The target is a GRAM domain-containing protein from the fungal family Ustilaginaceae, and the sequence used here may represent a single domain of it.

Target sequence: MALNWVMLDHEGRSPLPLPEEQVLCRVAKTSLQLEYDPQGLTYKAEGDALISSHRFVFIRQPQAAPRNSLLNSLSVPIDHFHSHKYVIPIFTAAYLQADVYSVAQGGLPERQTGDEAYPVGKLKLWFMEAGGIAFRDAVDKAKKLWQERQEAEQGRDALPAYEPPSEP

Starting binder, a helical miniprotein of 88 residues: NDEDEEDEEEYDELKLKVKSLFLLILALIAKGDYESAFDILVKLIKDEDEREVVEEYREQMKEFAKTSPKLKKIFEKFEFLFSLAENQ

Predicted complex (target, then binder):
């Protein structure tokens, strides 16, 4: 998960692809909120949301100078993007909510020495025009693709090879 | 999982449809066009799946009505029409 560190193309509109990354869905005209409640941090921006086989990416549109926006881009690895739910309220735009977990040196709250758990960000993404259902379906597909990659890697790692510890 | 995703998509599309009609009912009530609002409401609650969504939005509306006098008046009229529609 990286705050404001997403590598973008020359236009500042699309992330540069990771190796073997497959873009699954992109939706314009979204509004993002990310909250870290114990720390009292709130990030808000409007822009484009993208989901790929590897990550959730949000890109502020238009990009702003750092002093004018706390969030110009956000990248969350798919394995740090948890418990997503699509919600359709009566009086507001439909939104996707999720729990997101920080990584070290990503510019967001980090696990403190002695803490057992990483800080959890509460993400909401409002779809101001359309595309929310398609985006939710693409998140489901991204998680399925991530699971398939992990199972393939575990099958390969079941042979005599190094395997890192899995428990936090 | 594919089956769950397809069912979830169909339910969400139904929910978006009902949301639009529910908001139209409220707008018609606000204009005083109770006959048009009632006609739409009767059709919505005849379908079991649509009625279920109407009742979800009715509960959400009830909460908003607690803090908005304008919405409270509209909600009271909606409740009257809903009671009449149930007796159809």
């Amino acid at each position: 998960m990286a705050l404001n560190w997403v590598m973008l193309d020359h236009e500042g509109r699309s992330p540069l692809p990771l190796p073997e990354e497959q873009v699954l869905c992109r939706v314009a005209k979204t509004s993002l909120q990310l909250e870290y409640d114990p720390q009292g941090l709130t990030y808000k921006a409007e822009g484009d949301a993208l989901i790929s086989s590897h990550r959730f990416v949000f890109i502020r549109q238009p990009q702003a100078a750092p002093r004018n926006s706390l969030l110009n881009s956000l990248s969350v690895p798919i394995d740090h993007f948890h418990s997503h739910k699509y919600v359709i309220p009566i009086f507001t735009a439909a939104y996707l909510q999720a729990d997101v977990y920080s990584v070290a040196q990503g510019g967001l709250p980090e696990r403190q020495t002695g803490d057992e758990a990483y800080p959890v960000g509460k993400l909401k993404l409002w779809f101001m025009e359309a595309g929310g259902i398609a985006f939710r379906d693409a998140v489901d597909k991204a998680k399925k693709l991530w699971q398939e990659r992990q199972e393939a890697e575990q099958g390969r790692d079941a042979l005599p090879a190094y395997e890192p510890p899995s428990e936090p | 999982n594919d089956e769950d995703e397809e069912d979830e998509e169909e339910y969400d599309e139904l929910k978006l449809k009902v949301k639009s009609l529910f908001l139209l009912i409220l707008a018609l009530i606000a204009k005083g066009d109770y006959e048009s609002a009632f006609d739409i409401l009767v059709k919505l609650i005849k379908d079991e799946d649509e009625r279920e969504v109407v009742e979800e939005y009715r509960e959400q509306m009830k909460e908003f009505a607690k803090t908005s006098p304008k919405l409270k008046k509209i909600f009271e009229k909606f409740e009257f029409l809903f009671s009449l529609a149930e007796n159809q």

The target's site comprises a largely hydrophobic loop running from Ile88 to Ala94, Tyr86 on a strand, and a helical face bearing Ile133, Arg136, Asp137 and Asp140. The binder approaches it mainly with its first and third helices. All structures and binding effects described here are computed predictions, with no experimental measurement behind them. Each step modifies the current lead, initially the starting binder, and is judged against it.

The first step combines E5Q and D12Y. The binder's Glu5 lies against the similarly charged Asp140, while its Asp12 touches Tyr86 and forms a salt bridge with Arg136. The variant scores below the current lead and cannot be placed reliably on the target. Losing the salt bridge may outweigh any relief of repulsion.

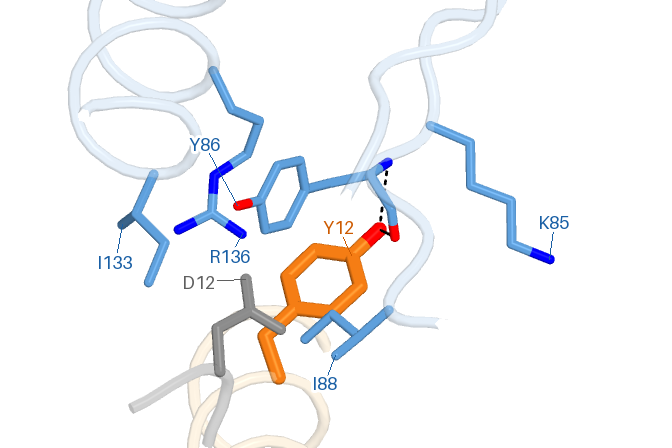
D12Y near Tyr86, Ile88, Ile133 and Arg136, with the old side chain in gray, the new one in orange and target residues in blue. The close-ups each come from a single predicted structure, whose polar contacts are dashed; a bond that most other predictions lack is treated as absent in the text.

Step two introduces E9V and L16D. Binder Glu9 sits near the negative charge of Asp137, and Leu16 rests against the target's Ile88 and Ile133. The pair is predicted to diminish binding, and the modelled arrangement is uncertain. A carboxylate between two isoleucines is a plausible cause, since burying a charge is costly.

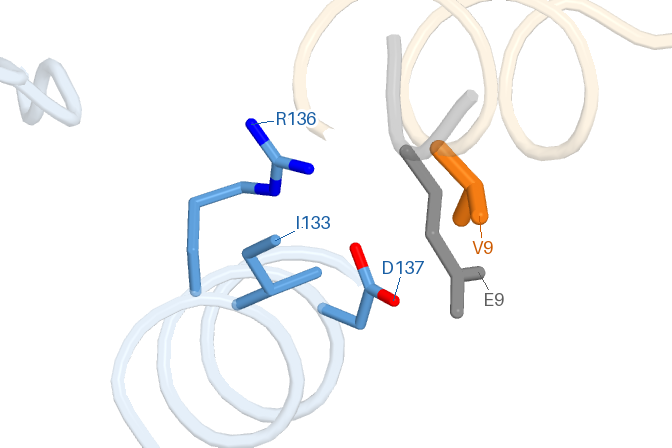
E9V beside the target's Ile133, Arg136 and Asp137.

In step three, D2E alters a binder residue with no consistent target contact, and Y57L replaces a tyrosine that hydrogen-bonds to the Ile88 backbone and lies against Pro89 and Ile90. This design scores far below the current lead, without a dependable docking geometry. Leucine may cover the loop less well than an aromatic ring.

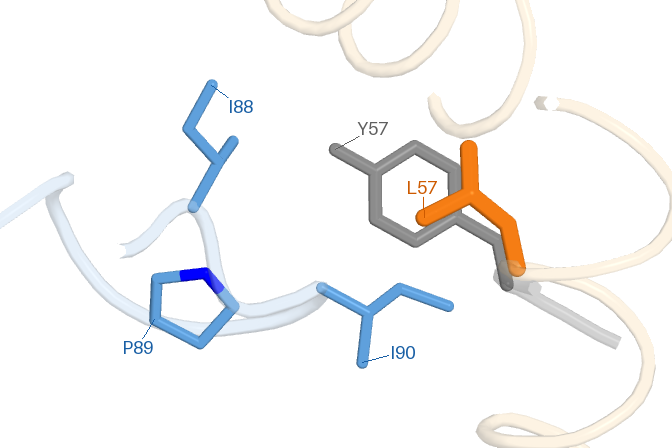
Y57L with target residues Ile88, Pro89 and Ile90.

Step four pairs E5D, at the binder position next to Asp140, with K19E. The binder's Lys19 hydrogen-bonds to the backbone of Pro89 and Thr92 and leans on Ile90. Predicted binding is greatly diminished, and no reliable complex emerges. Lysine can donate hydrogen bonds to backbone carbonyls, whereas glutamate would probably repel them.

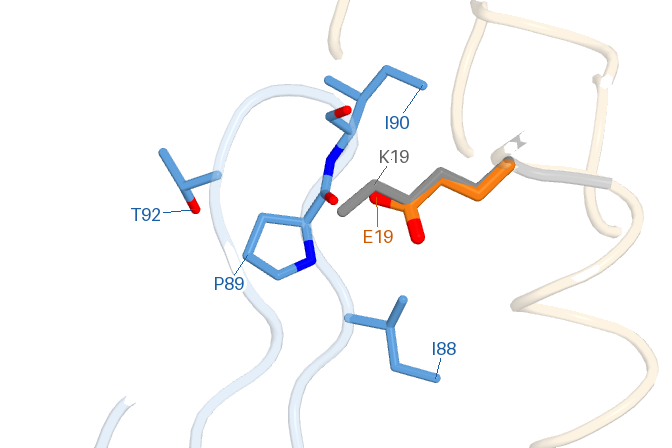
K19E, superimposed on the earlier design's pose, near the target's Pro89, Ile90 and Thr92.

Step five makes Y57F and Q60E in the third helix, where Tyr57 bonds to the Ile88 backbone and Gln60 both touches Ile90 and bonds to its backbone. Together they are predicted to boost binding, and the variant becomes the current lead. Phe57 retains only the Ile90 contact, while Glu60 preserves the glutamine's interactions and also reaches Pro89. Binder Leu23 loses touch with Ile90. The tyrosine's hydrogen bond thus appears dispensable, although neither substitution can be credited alone.

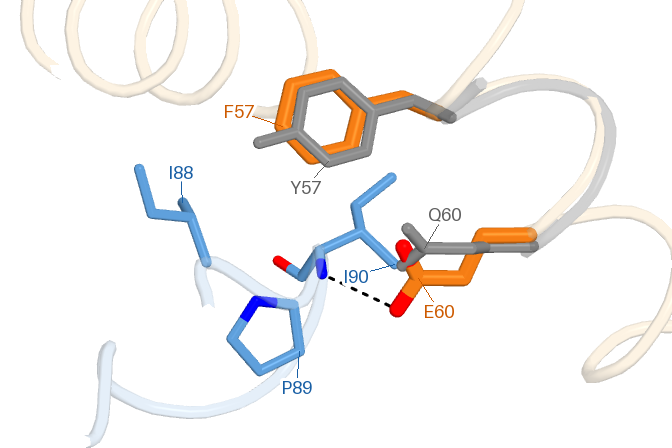
Y57F and Q60E alongside the target's Ile88, Pro89 and Ile90.

Step six applies E60T and L71S. Binder Glu60 engages Pro89 and Ile90, and Leu71, in the fourth helix, meets the target's Phe91. The result scores below the current lead. Thr60 still touches Ile90 but lacks the backbone bond, and Ser71 makes no lasting contact. Elsewhere in the binder, Lys19 gains Pro89 and Phe64 loses Ile90. Both new side chains are probably too short to replace the lost interactions.

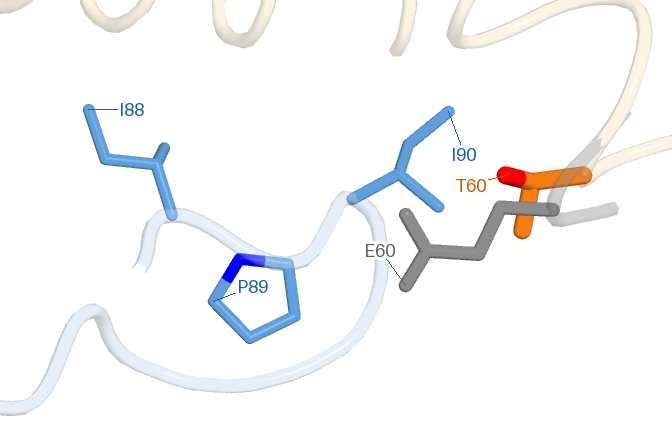
E60T next to the target's Ile88, Pro89 and Ile90.

The substitutions in step seven are E13R and L28Y. The binder's Glu13 lies against Ile133, whereas Leu28 has no regular contact with the target. The design scores above the current lead and takes its place. Arg13 only grazes Ile133, Tyr28 stays off the interface, and binder Leu23 regains Ile90. These contacts do not readily explain the gain, though a positive charge may suit the acidic target helix.

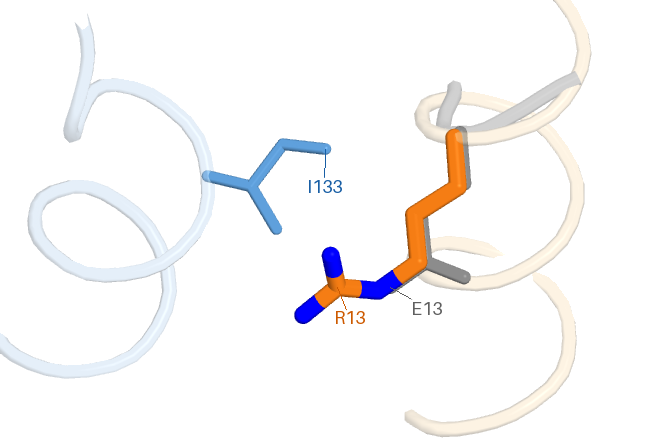
E13R beside the target's Ile133.

Step eight brings together D12A and E60L. Binder Asp12 now touches Tyr86, Ile88 and Ile133 as well as pairing with Arg136, and Glu60 contacts Pro89 and bonds to the Ile90 backbone. The variant is predicted to diminish binding sharply, and its placement is unresolved. Neither new side chain can hydrogen-bond, so polar anchors are probably lost on both sides of the site.

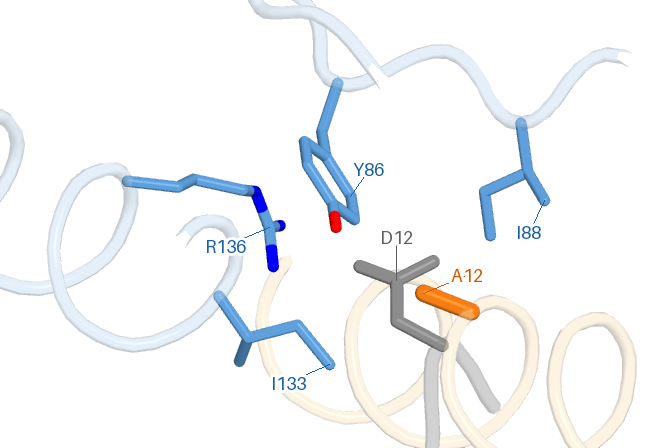
D12A among the target's Tyr86, Ile88, Ile133 and Arg136.

In step nine, F22A and L23W change neighbouring binder residues that both touch Ile90, with Leu23 also meeting Phe91. The design scores well below the current lead. Ala22 scarcely reaches Ile90, while Trp23 bonds to the Ile90 backbone and lies against Phe91. Binder Phe75 gains contact with Phe91, but Phe64 loses Ile90 and Leu71 loses Phe91. The new bond apparently cannot compensate for the disturbed hydrophobic fit.

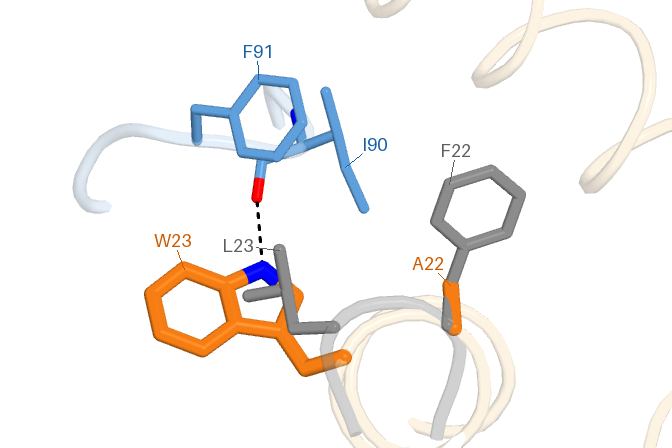
L23W and F22A with the target's Ile90 and Phe91.

Step ten combines E9L and L71M. Binder Glu9 touches Ile133 close to Asp137, and Leu71 rests against Phe91. This pair scores below the current lead. Met71 keeps the Phe91 contact, but Leu9 merely brushes Ile133, Arg136 and Asp137. The binder's Glu8 also loses its contact and salt bridge with Arg136, and Glu60 loses Pro89. Leucine seems to offer this charged surface little in return.

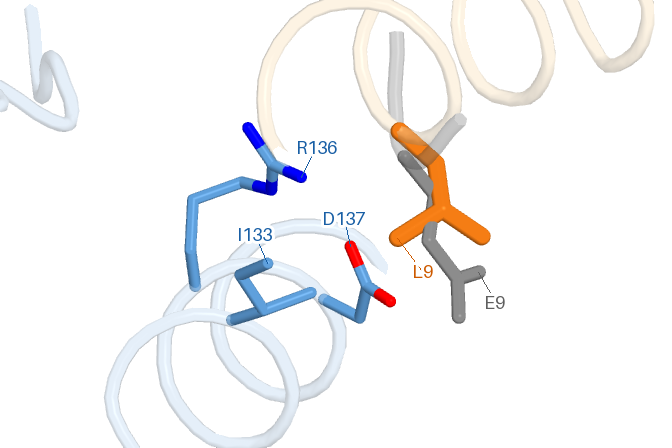
E9L near the target's Ile133, Arg136 and Asp137.

Step eleven pairs E9S with L71M, again replacing the binder glutamate beside Ile133 and Asp137 and the leucine against Phe91. The combination is predicted to boost binding and is carried forward as the current lead. Ser9 hydrogen-bonds to Asp137 and Met71 touches Phe91, although binder Glu60 loses Pro89 and Phe64 loses Ile90. Because the previous variant differs only at position 9, serine is favored over leucine there, probably because it turns a charge repulsion into a hydrogen bond. The contribution of Met71 itself remains unknown.

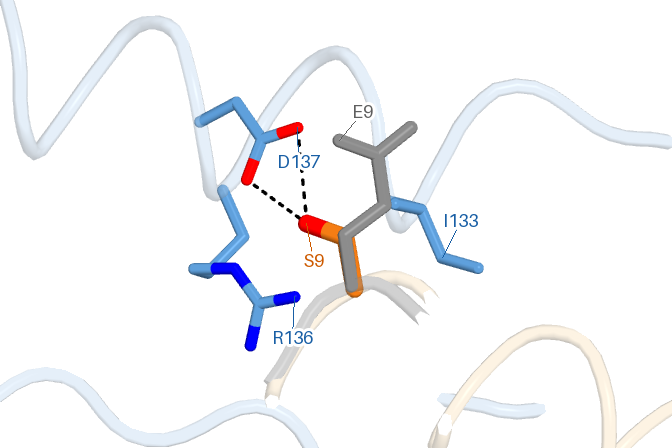
E9S near the target's Ile133, Arg136 and Asp137.

Step twelve introduces E60I and M61Y. The binder's Glu60 touches Ile90 and bonds to its backbone, while Met61 only skims Phe91. The variant scores far below the current lead, with no trustworthy binding geometry. Isoleucine cannot supply the side-chain hydrogen bond, and tyrosine may crowd the loop.

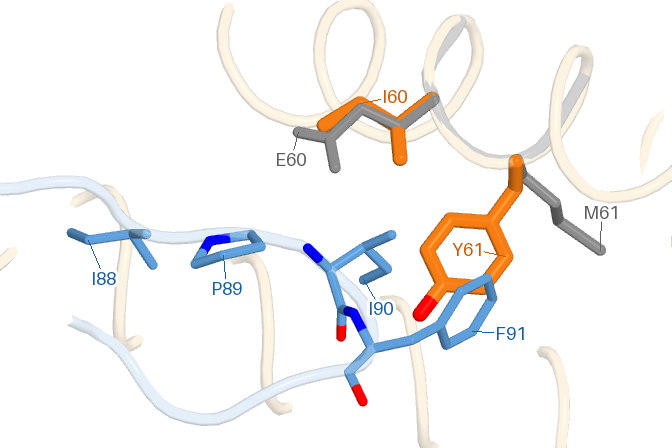
E60I and M61Y, overlaid on the earlier design's pose, with target residues Ile88 to Phe91.

In step thirteen, D12N replaces the binder's salt-bridge partner for Arg136, and K15E replaces a lysine lying against Ile88. A large drop in binding is predicted, and the complex is poorly defined. Asparagine keeps the shape of aspartate without its charge, which hints that the charge matters, but the reversal at position 15 could also be responsible.

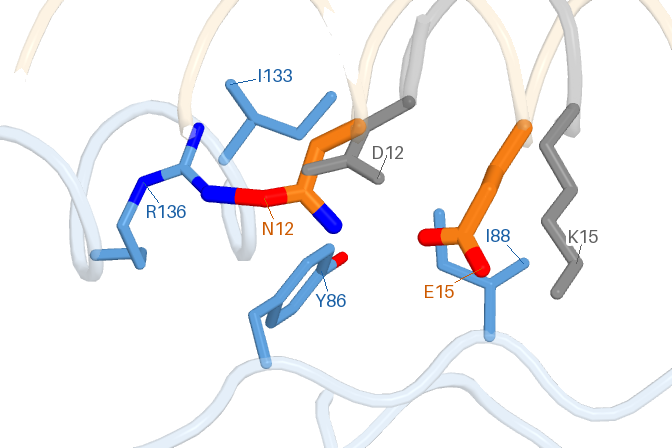
D12N and K15E with the target's Tyr86, Ile88, Ile133 and Arg136.

Step fourteen makes L23M and F64M. Binder Leu23 contacts Ile90 and Phe91, and Phe64 contacts Phe91. The design scores below the current lead. Both methionines keep the same partners, so the contacts leave the decline unexplained, although more flexible side chains may fit less snugly.

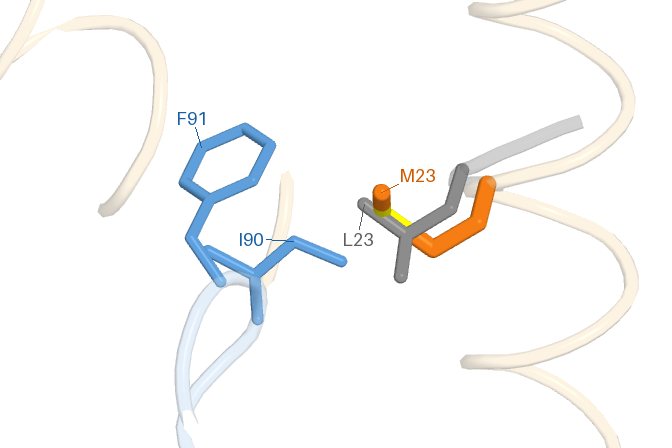
L23M beside the target's Ile90 and Phe91.

Step fifteen applies R13K and F22D to binder residues that lie against Ile133 and Ile90, respectively. The pair is predicted to diminish binding substantially, and the binder finds no well-defined position. Since lysine conserves the positive charge, the likelier cause is an aspartate replacing the ring beside hydrophobic Ile90.

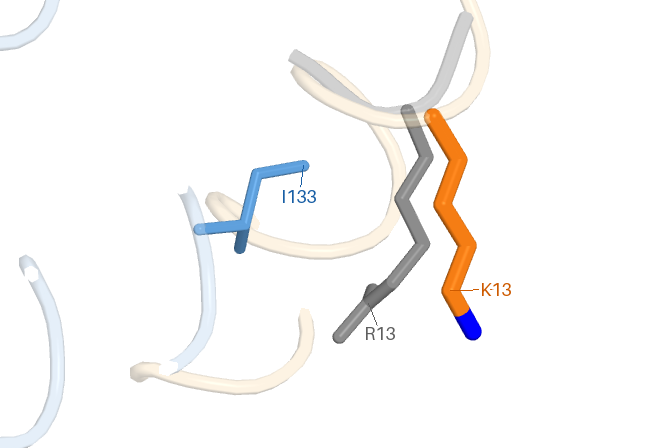
R13K, placed on the earlier design's pose, next to the target's Ile133.

Step sixteen combines D12S and L16A. Both original binder residues touch Ile88 and Ile133, and Asp12 also engages Tyr86 and Arg136. The variant falls far below the current lead in score. Ser12 retains Tyr86 and Ile133 but loses Ile88 and the salt bridge, and Ala16 hardly reaches either isoleucine. Binder Glu5 now meets Asp140 and Arg13 forms a salt bridge with Asp137, apparently too little to offset the losses.

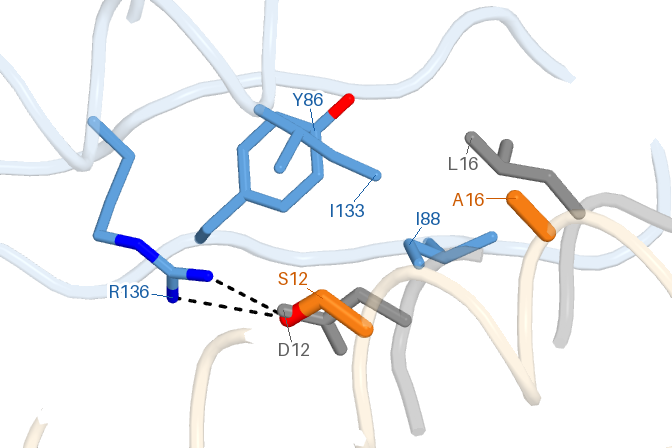
D12S and L16A among the target's Tyr86, Ile88, Ile133 and Arg136.

In step seventeen, K19E and F57V replace the binder lysine bonded to the Pro89 and Thr92 backbone and the phenylalanine against Ile90. Binding is predicted to diminish markedly, and no credible docking is obtained. The result echoes steps three and four, consistent with the loop preferring a hydrogen-bond donor at 19 and a ring at 57.

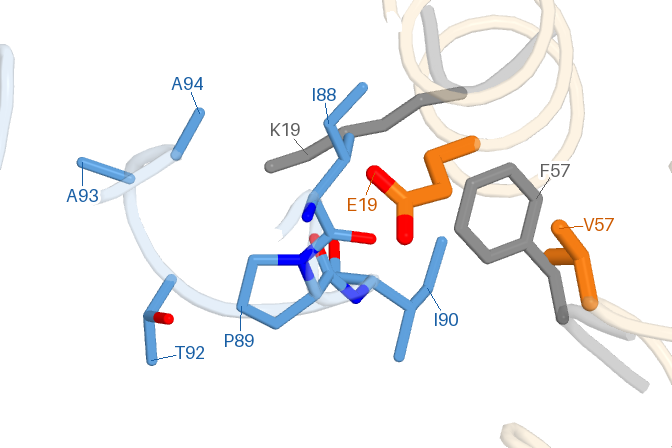
K19E and F57V, superimposed on the earlier design's pose, near the target's Ile88, Pro89, Ile90 and Thr92.

Step eighteen pairs S9Y with D12V. Binder Ser9 bonds to Asp137, while Asp12 pairs with Arg136 and touches Tyr86, Ile88 and Ile133. The design scores far below the current lead. Both new residues contact Ile133, and Val12 keeps Tyr86, but the polar links disappear and binder Arg13 and Leu16 lose Ile133. Hydrophobic contact seems a poor replacement for those links.

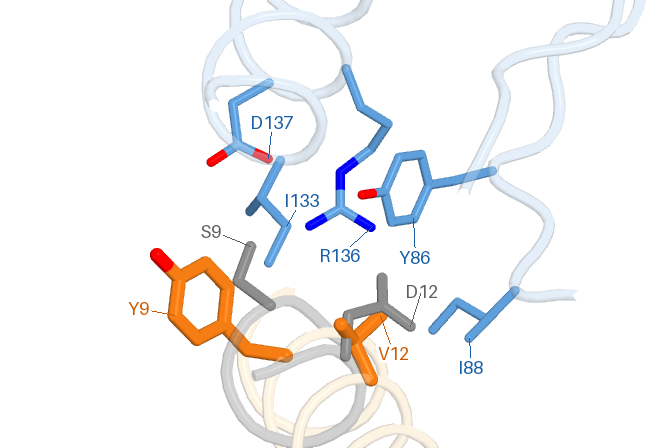
D12V and S9Y with the target's Tyr86, Ile88, Ile133, Arg136 and Asp137.

The best design is therefore that of step eleven, carrying E9S, E13R, L28Y, Y57F, Q60E and L71M. It scores far above the starting binder, and its interface is predicted with confidence.

Final sequence: NDEDEEDESEYDRLKLKVKSLFLLILAYIAKGDYESAFDILVKLIKDEDEREVVEEFREEMKEFAKTSPKMKKIFEKFEFLFSLAENQ

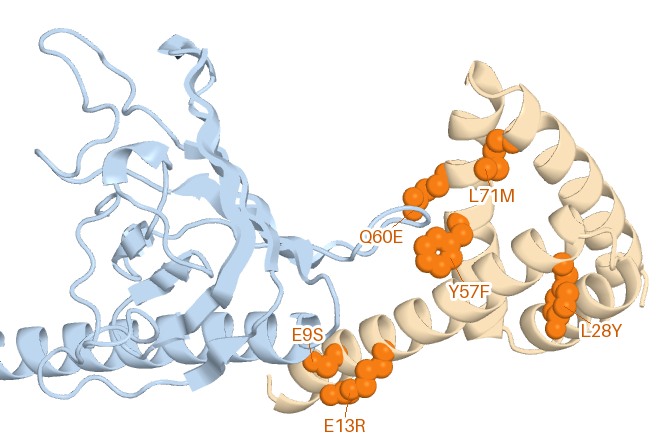
The final complex, with the target in pale blue, the binder in pale orange and side chains that differ from the start as orange spheres.

Although paired substitutions leave individual effects uncertain, the predictions favor a binder that encloses the target's Ile90 and Phe91 in hydrophobic side chains, here Phe22, Leu23, Leu26, Phe57, Phe64 and Met71, with Leu16 spanning Ile88 and Ile133. The loop backbone also calls for long polar partners, supplied by binder Lys19 and Glu60. Against the target helix, the preferred binder residues are an aspartate at 12, joined by Glu8 in pairing with Arg136, and a small hydrogen-bond donor at 9 for Asp137. Arg13 is compatible with this surface, though its benefit is not isolated.

The predictions argue against replacing Asp12, placing acids at binder positions 16, 19 or 22, and putting hydrophobic residues at 9 or 60. They likewise disfavor shrinking the side chains at 16 and 22 or giving up the aromatic ring at 57.